Side-chain edits in a minibinder against a HIT domain-containing protein

The target was a HIT domain-containing protein from Actinomycetes, possibly one domain of a longer chain: MNETHRAPDQGRLRTGPRRADISSTASCVFCAIAAEQAPATVVRRWDTVIAIRPRHPVTSGHVLVIPHTHVADVGVDPTVSAHTMACAAELAAELAACNVITSRGSAATQSVFHLHVHVVPRAGGDGLPLPWTPQQAAQQAVASPAGARS

The starting binder had 66 residues and two main helices: RRYSLDGVSSPWMLFLMYMEYGDYFAYAAEDPEISEEEREELRRFYEELRRRYYERRRARAAAAAR

This is the structural model for those sequences.
Amino acid sequence: MNETHRAPDQGRLRTGPRRADISSTASCVFCAIAAEQAPATVVRRWDTVIAIRPRHPVTSGHVLVIPHTHVADVGVDPTVSAHTMACAAELAAELAACNVITSRGSAATQSVFHLHVHVVPRAGGDGLPLPWTPQQAAQQAVASPAGARS
Amino acid sequence: RRYSLDGVSSPWMLFLMYMEYGDYFAYAAEDPEISEEEREELRRFYEELRRRYYERRRARAAAAAR
């Protein structure tokens, strides 16, 4: 990485995936999937929302809940977001534990600019981090079995 | 550059990036709108992201085994 020395608050995803296609459905993979123009493993369909398995799930049962309407993120159209969340909640209700995650903007790691809500099943000891997991995951893992910090 | 990991050290941020970019990378392989040049840049970025993510997971696993 030639530029590892600069701009930590900007360098992470400064240019990220292009937002030039935010208003265009022709190049949006989630629009194509919702219109059945691109392949996906469908978990459930609602009138205006689809749930699919991600291509690279982070854990068993991880799904993406995606409105047919092309809005960039959760902040663009609260009515679309509310309905999308209601559909995600139906899936969440079938799980003993889960996180429901959506990201707005490249600083929050958004990479496809069509609203999608992750439903990520959780289990004790699953090893998946949370926002409060220390930034030094290797340090935390070493300290956790020893219990030195309690 | 289109993609950078500069300043990313939080386990949560690495997890979010891995979760979000894994699917983006998979879809980019099938997206005719992405040039071969951009696809190769994305491939390099995702490989480095994956390498960092699994390094942290390996360290956690080694620590947990003690």
């Amino acid at each position: 990485m030639n530029e590892t020395h600069r701009a930590p608050d900007q360098g992470r995803l400064r240019t990220g995936p292009r937002r030039a296609d935010i208003s265009s459905t022709a190049s949006c993979v989630f629009c194509a999937i919702a219109a059945e123009q691109a392949p996906a493993t469908v978990v459930r369909r609602w009138d205006t929302v689809i749930a699919i398995r991600p291509r690279h799930p982070v854990t068993s049962g991880h799904v993406l809940v995606i409105p047919h309407t092309h809005v960039a993120d959760v902040g663009v159209d609260p009515t679309v977001s509310a309905h999308t969340m209601a559909c995600a909640a139906e899936l969440a209700a079938e799980l003993a534990a889960c996180n429901v995650i959506t990201s707005r903007g490249s600083a929050a790691t958004q990479s496809v600019f069509h609203l999608h809500v992750h439903v990520v099943p959780r289990a004790g000891g699953d090893g998946l981090p949370l926002p409060w997991t220390p930034q030094q995951a290797a340090q935390q893992a070493v300290a956790s079995p020893a219990g030195a910090r309690s | 550059r289109r993609y950078s990991l500069d300043g990313v050290s939080s386990p949560w941020m690495l997890f979010l990036m891995y979760m979000e970019y894994g699917d983006y990378f998979a879809y980019a392989a099938e997206d005719p709108e992405i040039s071969e040049e951009e696809r190769e840049e994305l491939r390099r970025f995702y490989e480095e992201l994956r390498r960092r993510y699994y390094e942290r997971r390996r360290a956690r696993a080694a620590a947990a085994a003690r």

The site was built mostly from target loops, around the strand residues Leu64, Ile101 and His118. The binder's first helix supplied most contacts. Its Trp12 and Phe15 lay against the target's Leu128 to Pro131 stretch, its Met19 and Glu20 reached the target histidines, and its Tyr27 met the target's Val29, Phe30 and Ile33. All structures and effects on binding described here were inferred by computation, not observed. Each candidate was made from the best design so far, called the parent.

The first candidate changed tyrosine 46 to phenylalanine in the second helix, where the tyrosine had only grazed target His56. The edit was expected to enhance affinity and was carried forward. Phe46 rested against that histidine, and the binder shifted, gaining hydrogen bonds to target Thr109 and Val58 while losing one to the His56 backbone. Removing the hydroxyl may have let the ring settle closer.

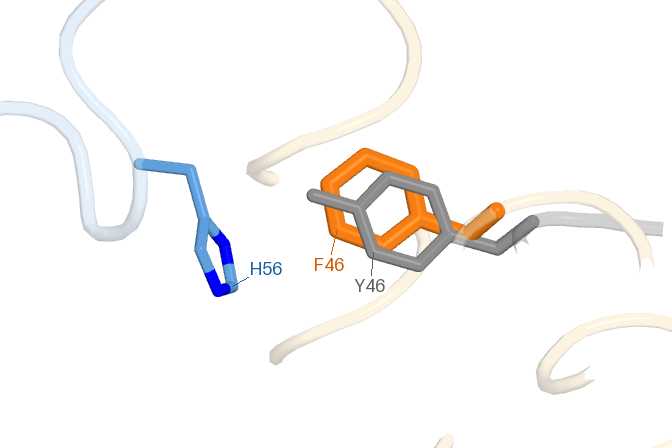
Tyrosine 46 to phenylalanine beside target His56, with the old side chain gray, the new one orange and the target blue. Dashes in these pictures mark polar contacts in a single prediction; a bond that most other predictions lack is treated as absent in the text.

The second candidate combined glycine 22 to serine, tyrosine 54 to glutamate and arginine 57 to tryptophan. The glycine backbone had bonded to target His56, the tyrosine had brushed Pro57, and the arginine had hydrogen-bonded to Val58, Thr59 and Asp126. The set was predicted to be harmful. In a shifted pose, binder Trp57 met target Gly127 and Pro129 instead. Losing the arginine's bonds was a plausible cause, though no edit was tested alone.

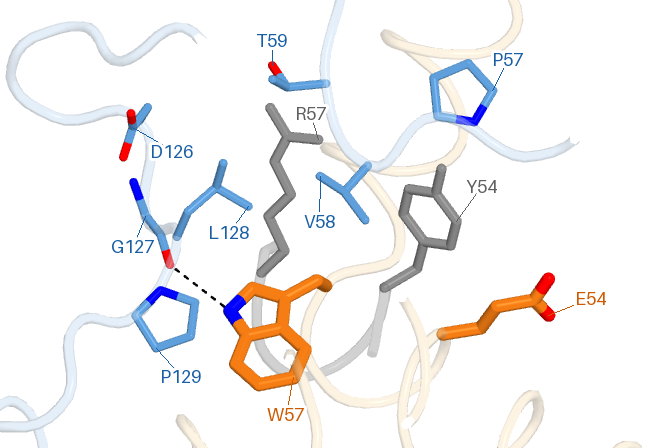
Arginine 57 to tryptophan and tyrosine 54 to glutamate, near target Pro57 to Thr59 and Asp126 to Pro129.

Next came arginine 2 to lysine, tyrosine 54 to tryptophan and alanine 61 to isoleucine. The arginine had no lasting partner, while the tyrosine skimmed target Pro57 and the alanine Gly125 and Gly127. Predicted binding was about the same, and the parent stayed. Binder Ile61 reached target Asp126, but the larger ring at position 54 still made only glancing contact.

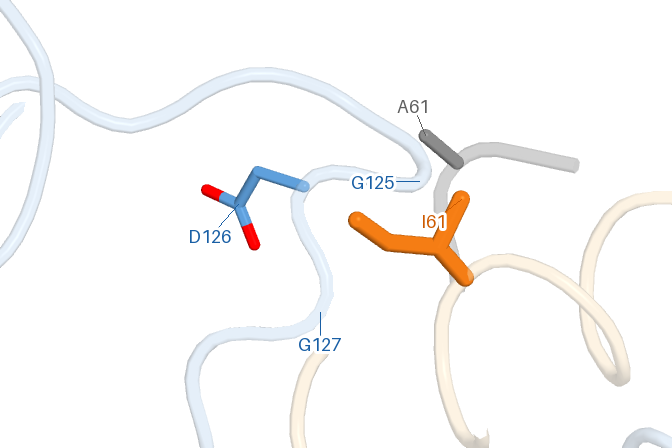
Alanine 61 to isoleucine beside target Gly125, Asp126 and Gly127.

The fourth candidate changed aspartate 23 to leucine in the first helix. The aspartate had touched target Pro54 and hydrogen-bonded to the Arg55 backbone. This edit was predicted to boost binding and entered the parent. Leu23 lay against target Leu64 and His116, and binder Glu20 moved its packing from target His118 to His116. Burying a carboxylate costs favorable contacts with water, so a nonpolar side chain probably suited this spot better.

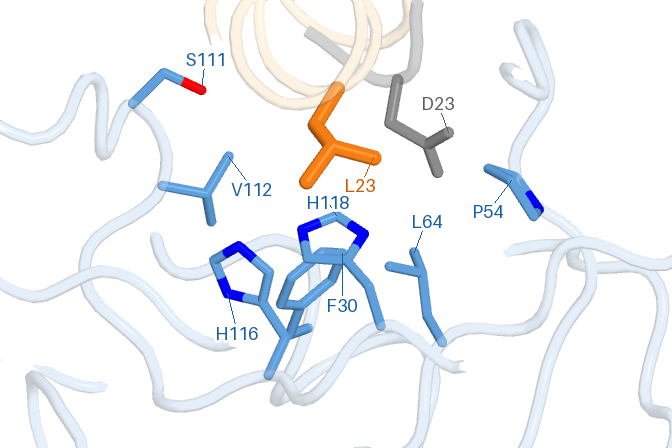
Aspartate 23 to leucine among target Phe30, Pro54, Leu64 and His116.

Alanine 61 to arginine followed, near the end of the second helix, where the alanine lightly touched target Gly125 to Gly127. It was predicted to be harmless but offered no clear gain, and was not kept. Arg61 leaned on target Asp126 without forming a salt bridge, while two binder contacts elsewhere lapsed.

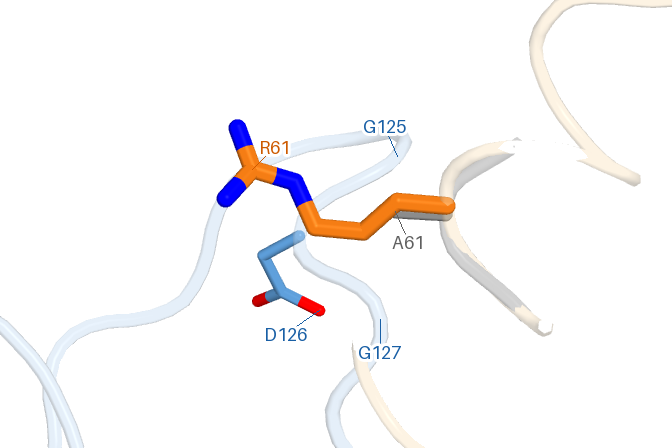
Alanine 61 to arginine near target Gly125 to Gly127, with the old binder laid onto the new pose.

The sixth candidate changed tyrosine 21 to aspartate. This first-helix ring had lain against target Thr109 and Ser111 and bonded to the Thr15 backbone. Affinity was expected to fall. Asp21 formed a salt bridge with target Arg12, but the ring's contacts vanished, as did the one between binder Trp12 and target Ile101. The new charge pair apparently did not repay the lost packing.

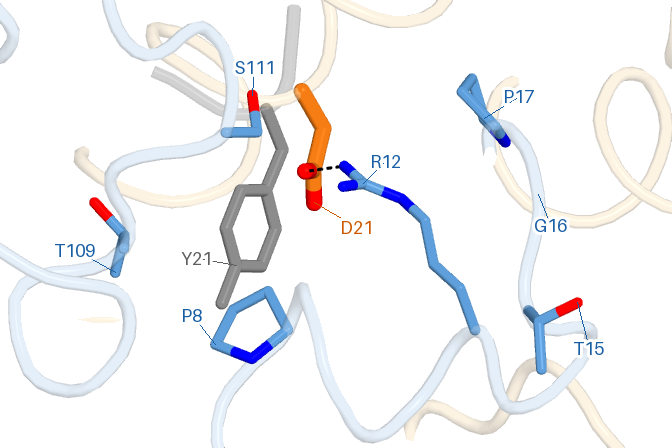
Tyrosine 21 to aspartate with target Arg12, Thr15, Thr109 and Ser111.

The seventh joined tyrosine 24 to lysine, aspartate 31 to asparagine and alanine 61 to arginine. The tyrosine had touched target Pro17 and Ser111, the aspartate sat in the binder's connecting loop without a partner, and the alanine skimmed target Gly125 to Gly127. Together they were predicted to be helpful, and all three were carried forward. Lys24 retained target Ser111, Asn31 stayed free, Arg61 met target Asp126, and binder Glu33 gained a hydrogen bond to target Ser27. Arg61 alone had changed little, so the gain probably needed at least one of the other edits.

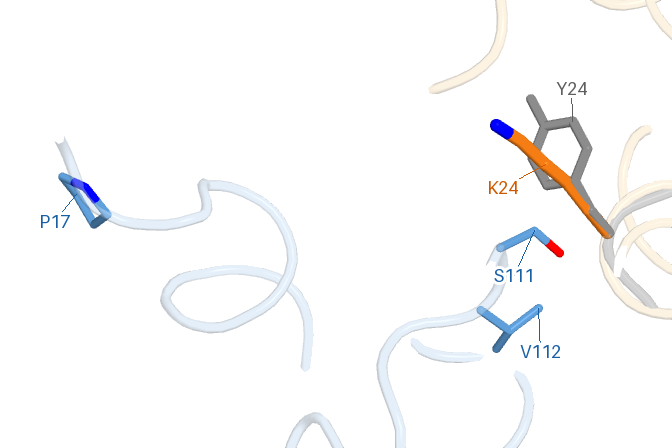
Tyrosine 24 to lysine near target Pro17, Ser111 and Val112.

The eighth candidate carried methionine 13 to serine, leucine 23 to proline and phenylalanine 46 to isoleucine. On the target, the methionine had grazed Ala107 and Thr109, the leucine had met Leu64 and His116, and the phenylalanine His56. The combination was predicted to diminish binding. Binder Ser13 and Ile46 made no lasting contact, and Pro23 touched target Phe30 instead. Proline lacks the backbone hydrogen that a helix uses, so strain may have added to the lost packing.

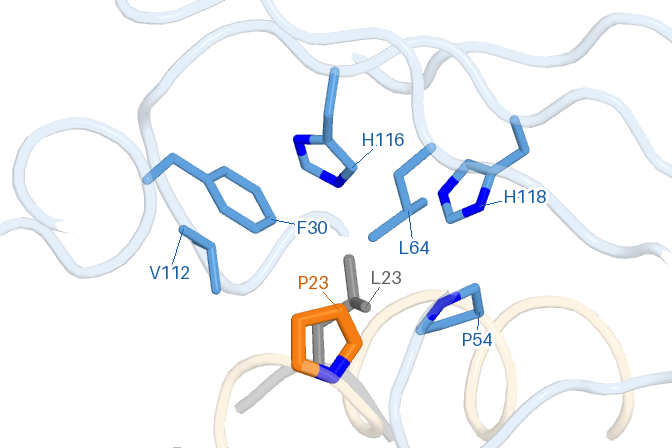
Leucine 23 to proline among target Phe30, Leu64 and His116.

The ninth combined glutamate 20 to arginine, glutamate 33 to glutamine and arginine 60 to aspartate. Binder Glu20 had hydrogen-bonded to target His116 and His118, Glu33 to target Ser27, and Arg60 to the target's Gly127 backbone. These edits were expected to reduce affinity greatly, and no reliable bound arrangement emerged. A long, positive arginine could hardly replace a carboxylate as an acceptor for the histidines, although the other edits may have contributed.

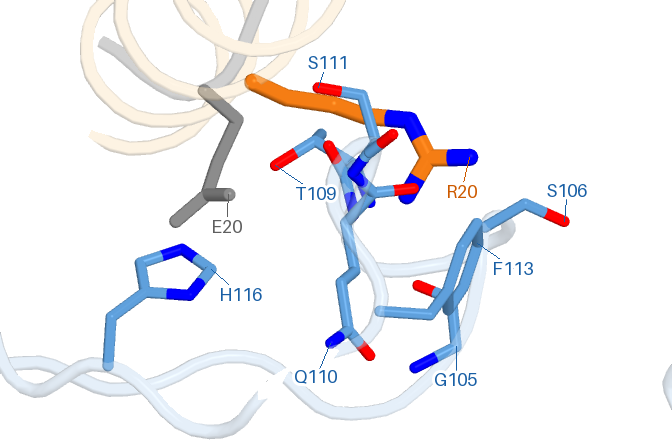
Glutamate 20 to arginine, laid onto the parent's pose near target Thr109, Gln110, Ser111 and His116.

Three first-helix edits came next: methionine 19 to arginine, leucine 23 to isoleucine and lysine 24 to tyrosine. The methionine had nestled among target Val58, His62, Ile101 and His118, the leucine against Leu64 and His116, and the lysine against Ser111. The set was predicted to be very harmful, and the binder could not be placed with confidence. A charge in the methionine's largely nonpolar pocket was the likeliest problem, though isoleucine's branching close to the backbone might also have fitted poorly.

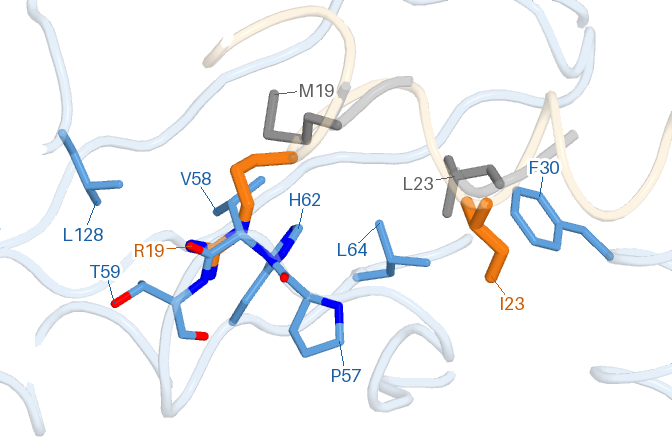
Methionine 19 to arginine and leucine 23 to isoleucine, laid onto the parent's pose near target Phe30, Val58, His62 and Leu64.

The eleventh candidate changed arginine 60 to alanine, removing a second-helix side chain that bonded to the target's Gly127 backbone and touched Pro129. The edit was predicted to be harmless, and the parent stood. Ala60 still touched target Gly127. The lost hydrogen bond seemed to be worth little, perhaps because water could replace it.

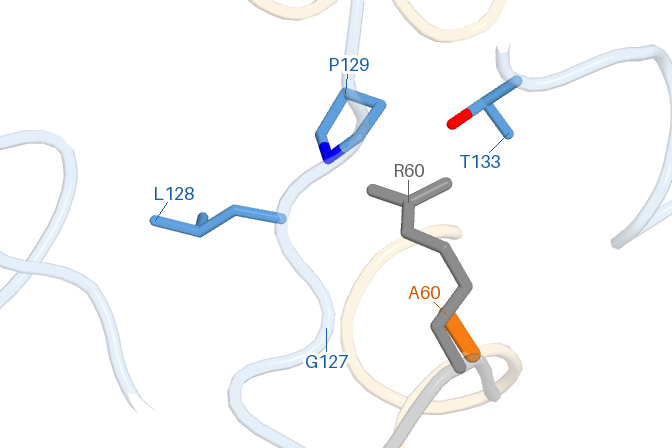
Arginine 60 to alanine beside target Gly127, Leu128 and Pro129.

The twelfth brought tyrosine 21 to histidine, leucine 23 to phenylalanine and arginine 61 to glutamate. The tyrosine had contacted target Ser111, the leucine Leu64 and His116, and the arginine Asp126. Binding was predicted to diminish. Binder Phe23 reached target Val29, Phe30 and Ile33 and kept Leu64, but left His116. The other two positions kept their partners, which put binder Glu61 against a like charge. Repulsion or an oversized ring could have been responsible; either way, more contacts did not mean a better design.

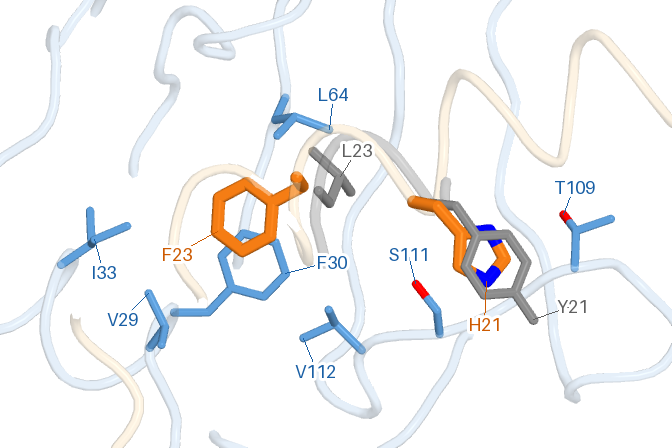
Leucine 23 to phenylalanine and tyrosine 21 to histidine, with target Val29, Phe30, Ile33, Leu64 and Ser111.

Glutamate 20 to leucine was then tried alone. Besides bonding to target His116 and His118, the glutamate had lain along Thr109 and Gln110. The edit was expected to reduce affinity sharply, and it left no trustworthy model of the complex. Leucine offers similar bulk, but its side chain cannot form hydrogen bonds, which suggested that the polar links to the histidines were central to the interface.

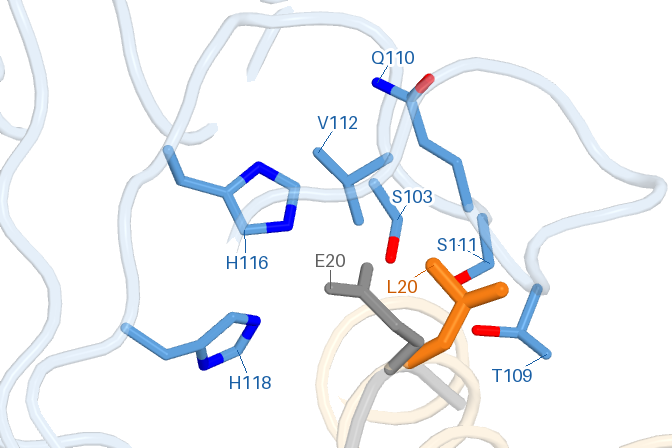
Glutamate 20 to leucine, laid onto the parent's pose near target Thr109, His116 and His118.

The fourteenth candidate changed arginine 50 to isoleucine, at a second-helix position in only faint contact with target His56. This was predicted to be harmful. Ile50 had no lasting target partner, and so small a change in contacts did not explain the result. Isoleucine's weaker preference for helices was one possibility.

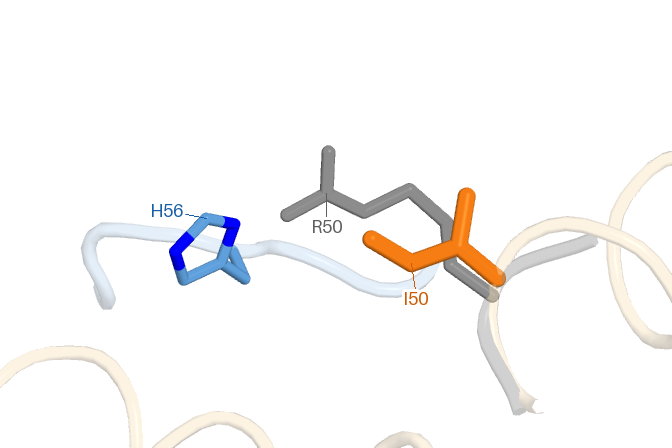
Arginine 50 to isoleucine near target His56.

Further along that helix, arginine 56 to leucine replaced a residue with no regular target contact. Affinity was expected to stay about level, and the edit was not kept. Leu56 reached target Pro129, but this added nonpolar contact seemed to count for little.

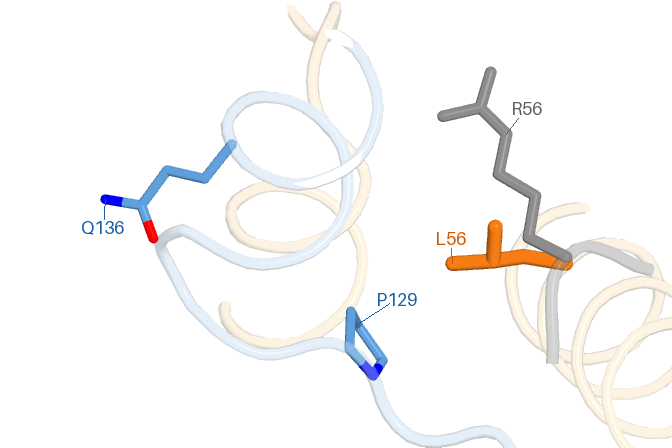
Arginine 56 to leucine near target Pro129 and Gln136.

The sixteenth candidate combined methionine 19 to arginine, lysine 24 to tyrosine and glutamate 33 to aspartate. The methionine had filled the pocket by target Val58 and Ile101, the lysine had touched Ser111, and the glutamate had bonded to Ser27. The edits were predicted to diminish binding severely, with no dependable placement of the binder. Earlier parents had accommodated Tyr24, and both candidates with Arg19 fared very badly, so suspicion fell on the buried charge, although it was never isolated.

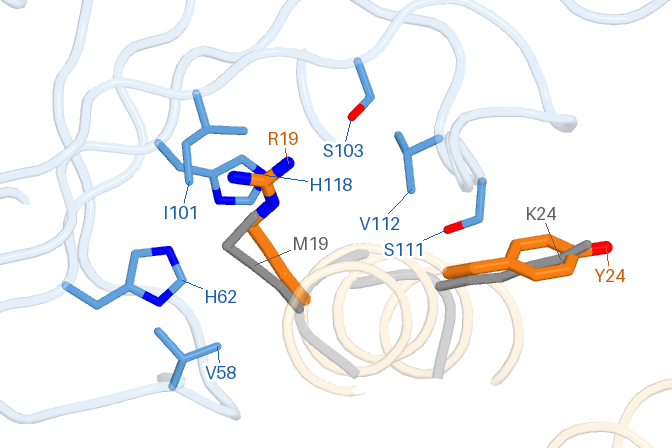
Methionine 19 to arginine and lysine 24 to tyrosine, laid onto the parent's pose near target Val58, His62, Ile101 and Ser111.

Another candidate joined serine 9 to arginine, phenylalanine 15 to leucine and arginine 56 to leucine. The serine, in the binder's opening loop, had bonded to target Gln135, the phenylalanine had covered Val58, Leu128 and Pro129, and the arginine had no partner. The set was predicted to be harmless, and the parent remained. Arg9 lay against target Gln135, Leu15 kept target Val58 and Pro129, and Leu56 also met that proline. A smaller nonpolar residue appeared adequate at position 15, at least in this company.

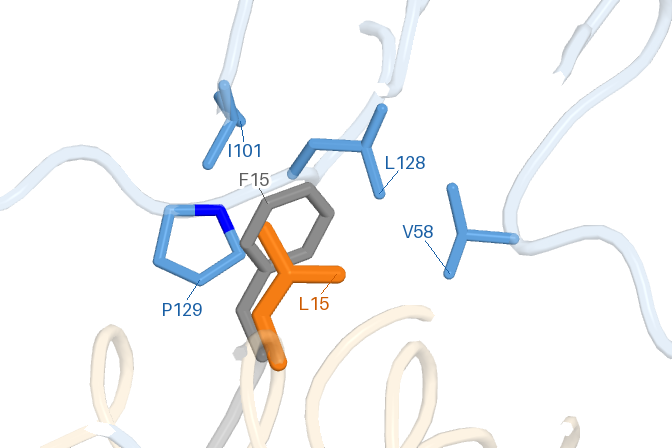
Phenylalanine 15 to leucine among target Val58, Ile101, Leu128 and Pro129.

The best design overall was the seventh candidate, carrying Leu23, Lys24, Asn31, Phe46 and Arg61. It was predicted to bind far better than the start, with a confidently modelled interface.

Its sequence was: RRYSLDGVSSPWMLFLMYMEYGLKFAYAAENPEISEEEREELRRFFEELRRRYYERRRARRAAAAR

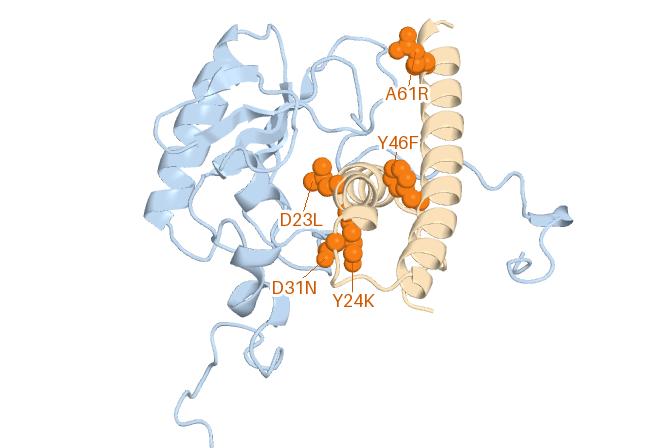
The final complex, with the target pale blue, the binder pale orange and the side chains that differ from the start as orange spheres.

For this target, the predictions favored a first helix that set one polar anchor among nonpolar neighbors. Binder position 20 called for glutamate, bonding to target His116 and His118. Position 19 suited an uncharged, flexible methionine against target Val58, His62 and Ile101, and position 23 a medium-sized leucine against target Leu64. Position 15 accepted phenylalanine or, alongside other edits, leucine. Binder Trp12 and Tyr27 added aromatic packing, and Glu30 a salt bridge to target Arg55, though these three were never varied.

On the second helix, the predictions favored Phe46 against target His56, arginine over isoleucine at position 50, and probably Arg57 for its hydrogen bonds, while positions 56, 60 and 61 tolerated the single edits tried. They argued most strongly against replacing the binder's Glu20, and also against trading its Tyr21 for aspartate. On the less direct evidence of combined edits, they warned against a charge at position 19 and against proline or a large ring at position 23.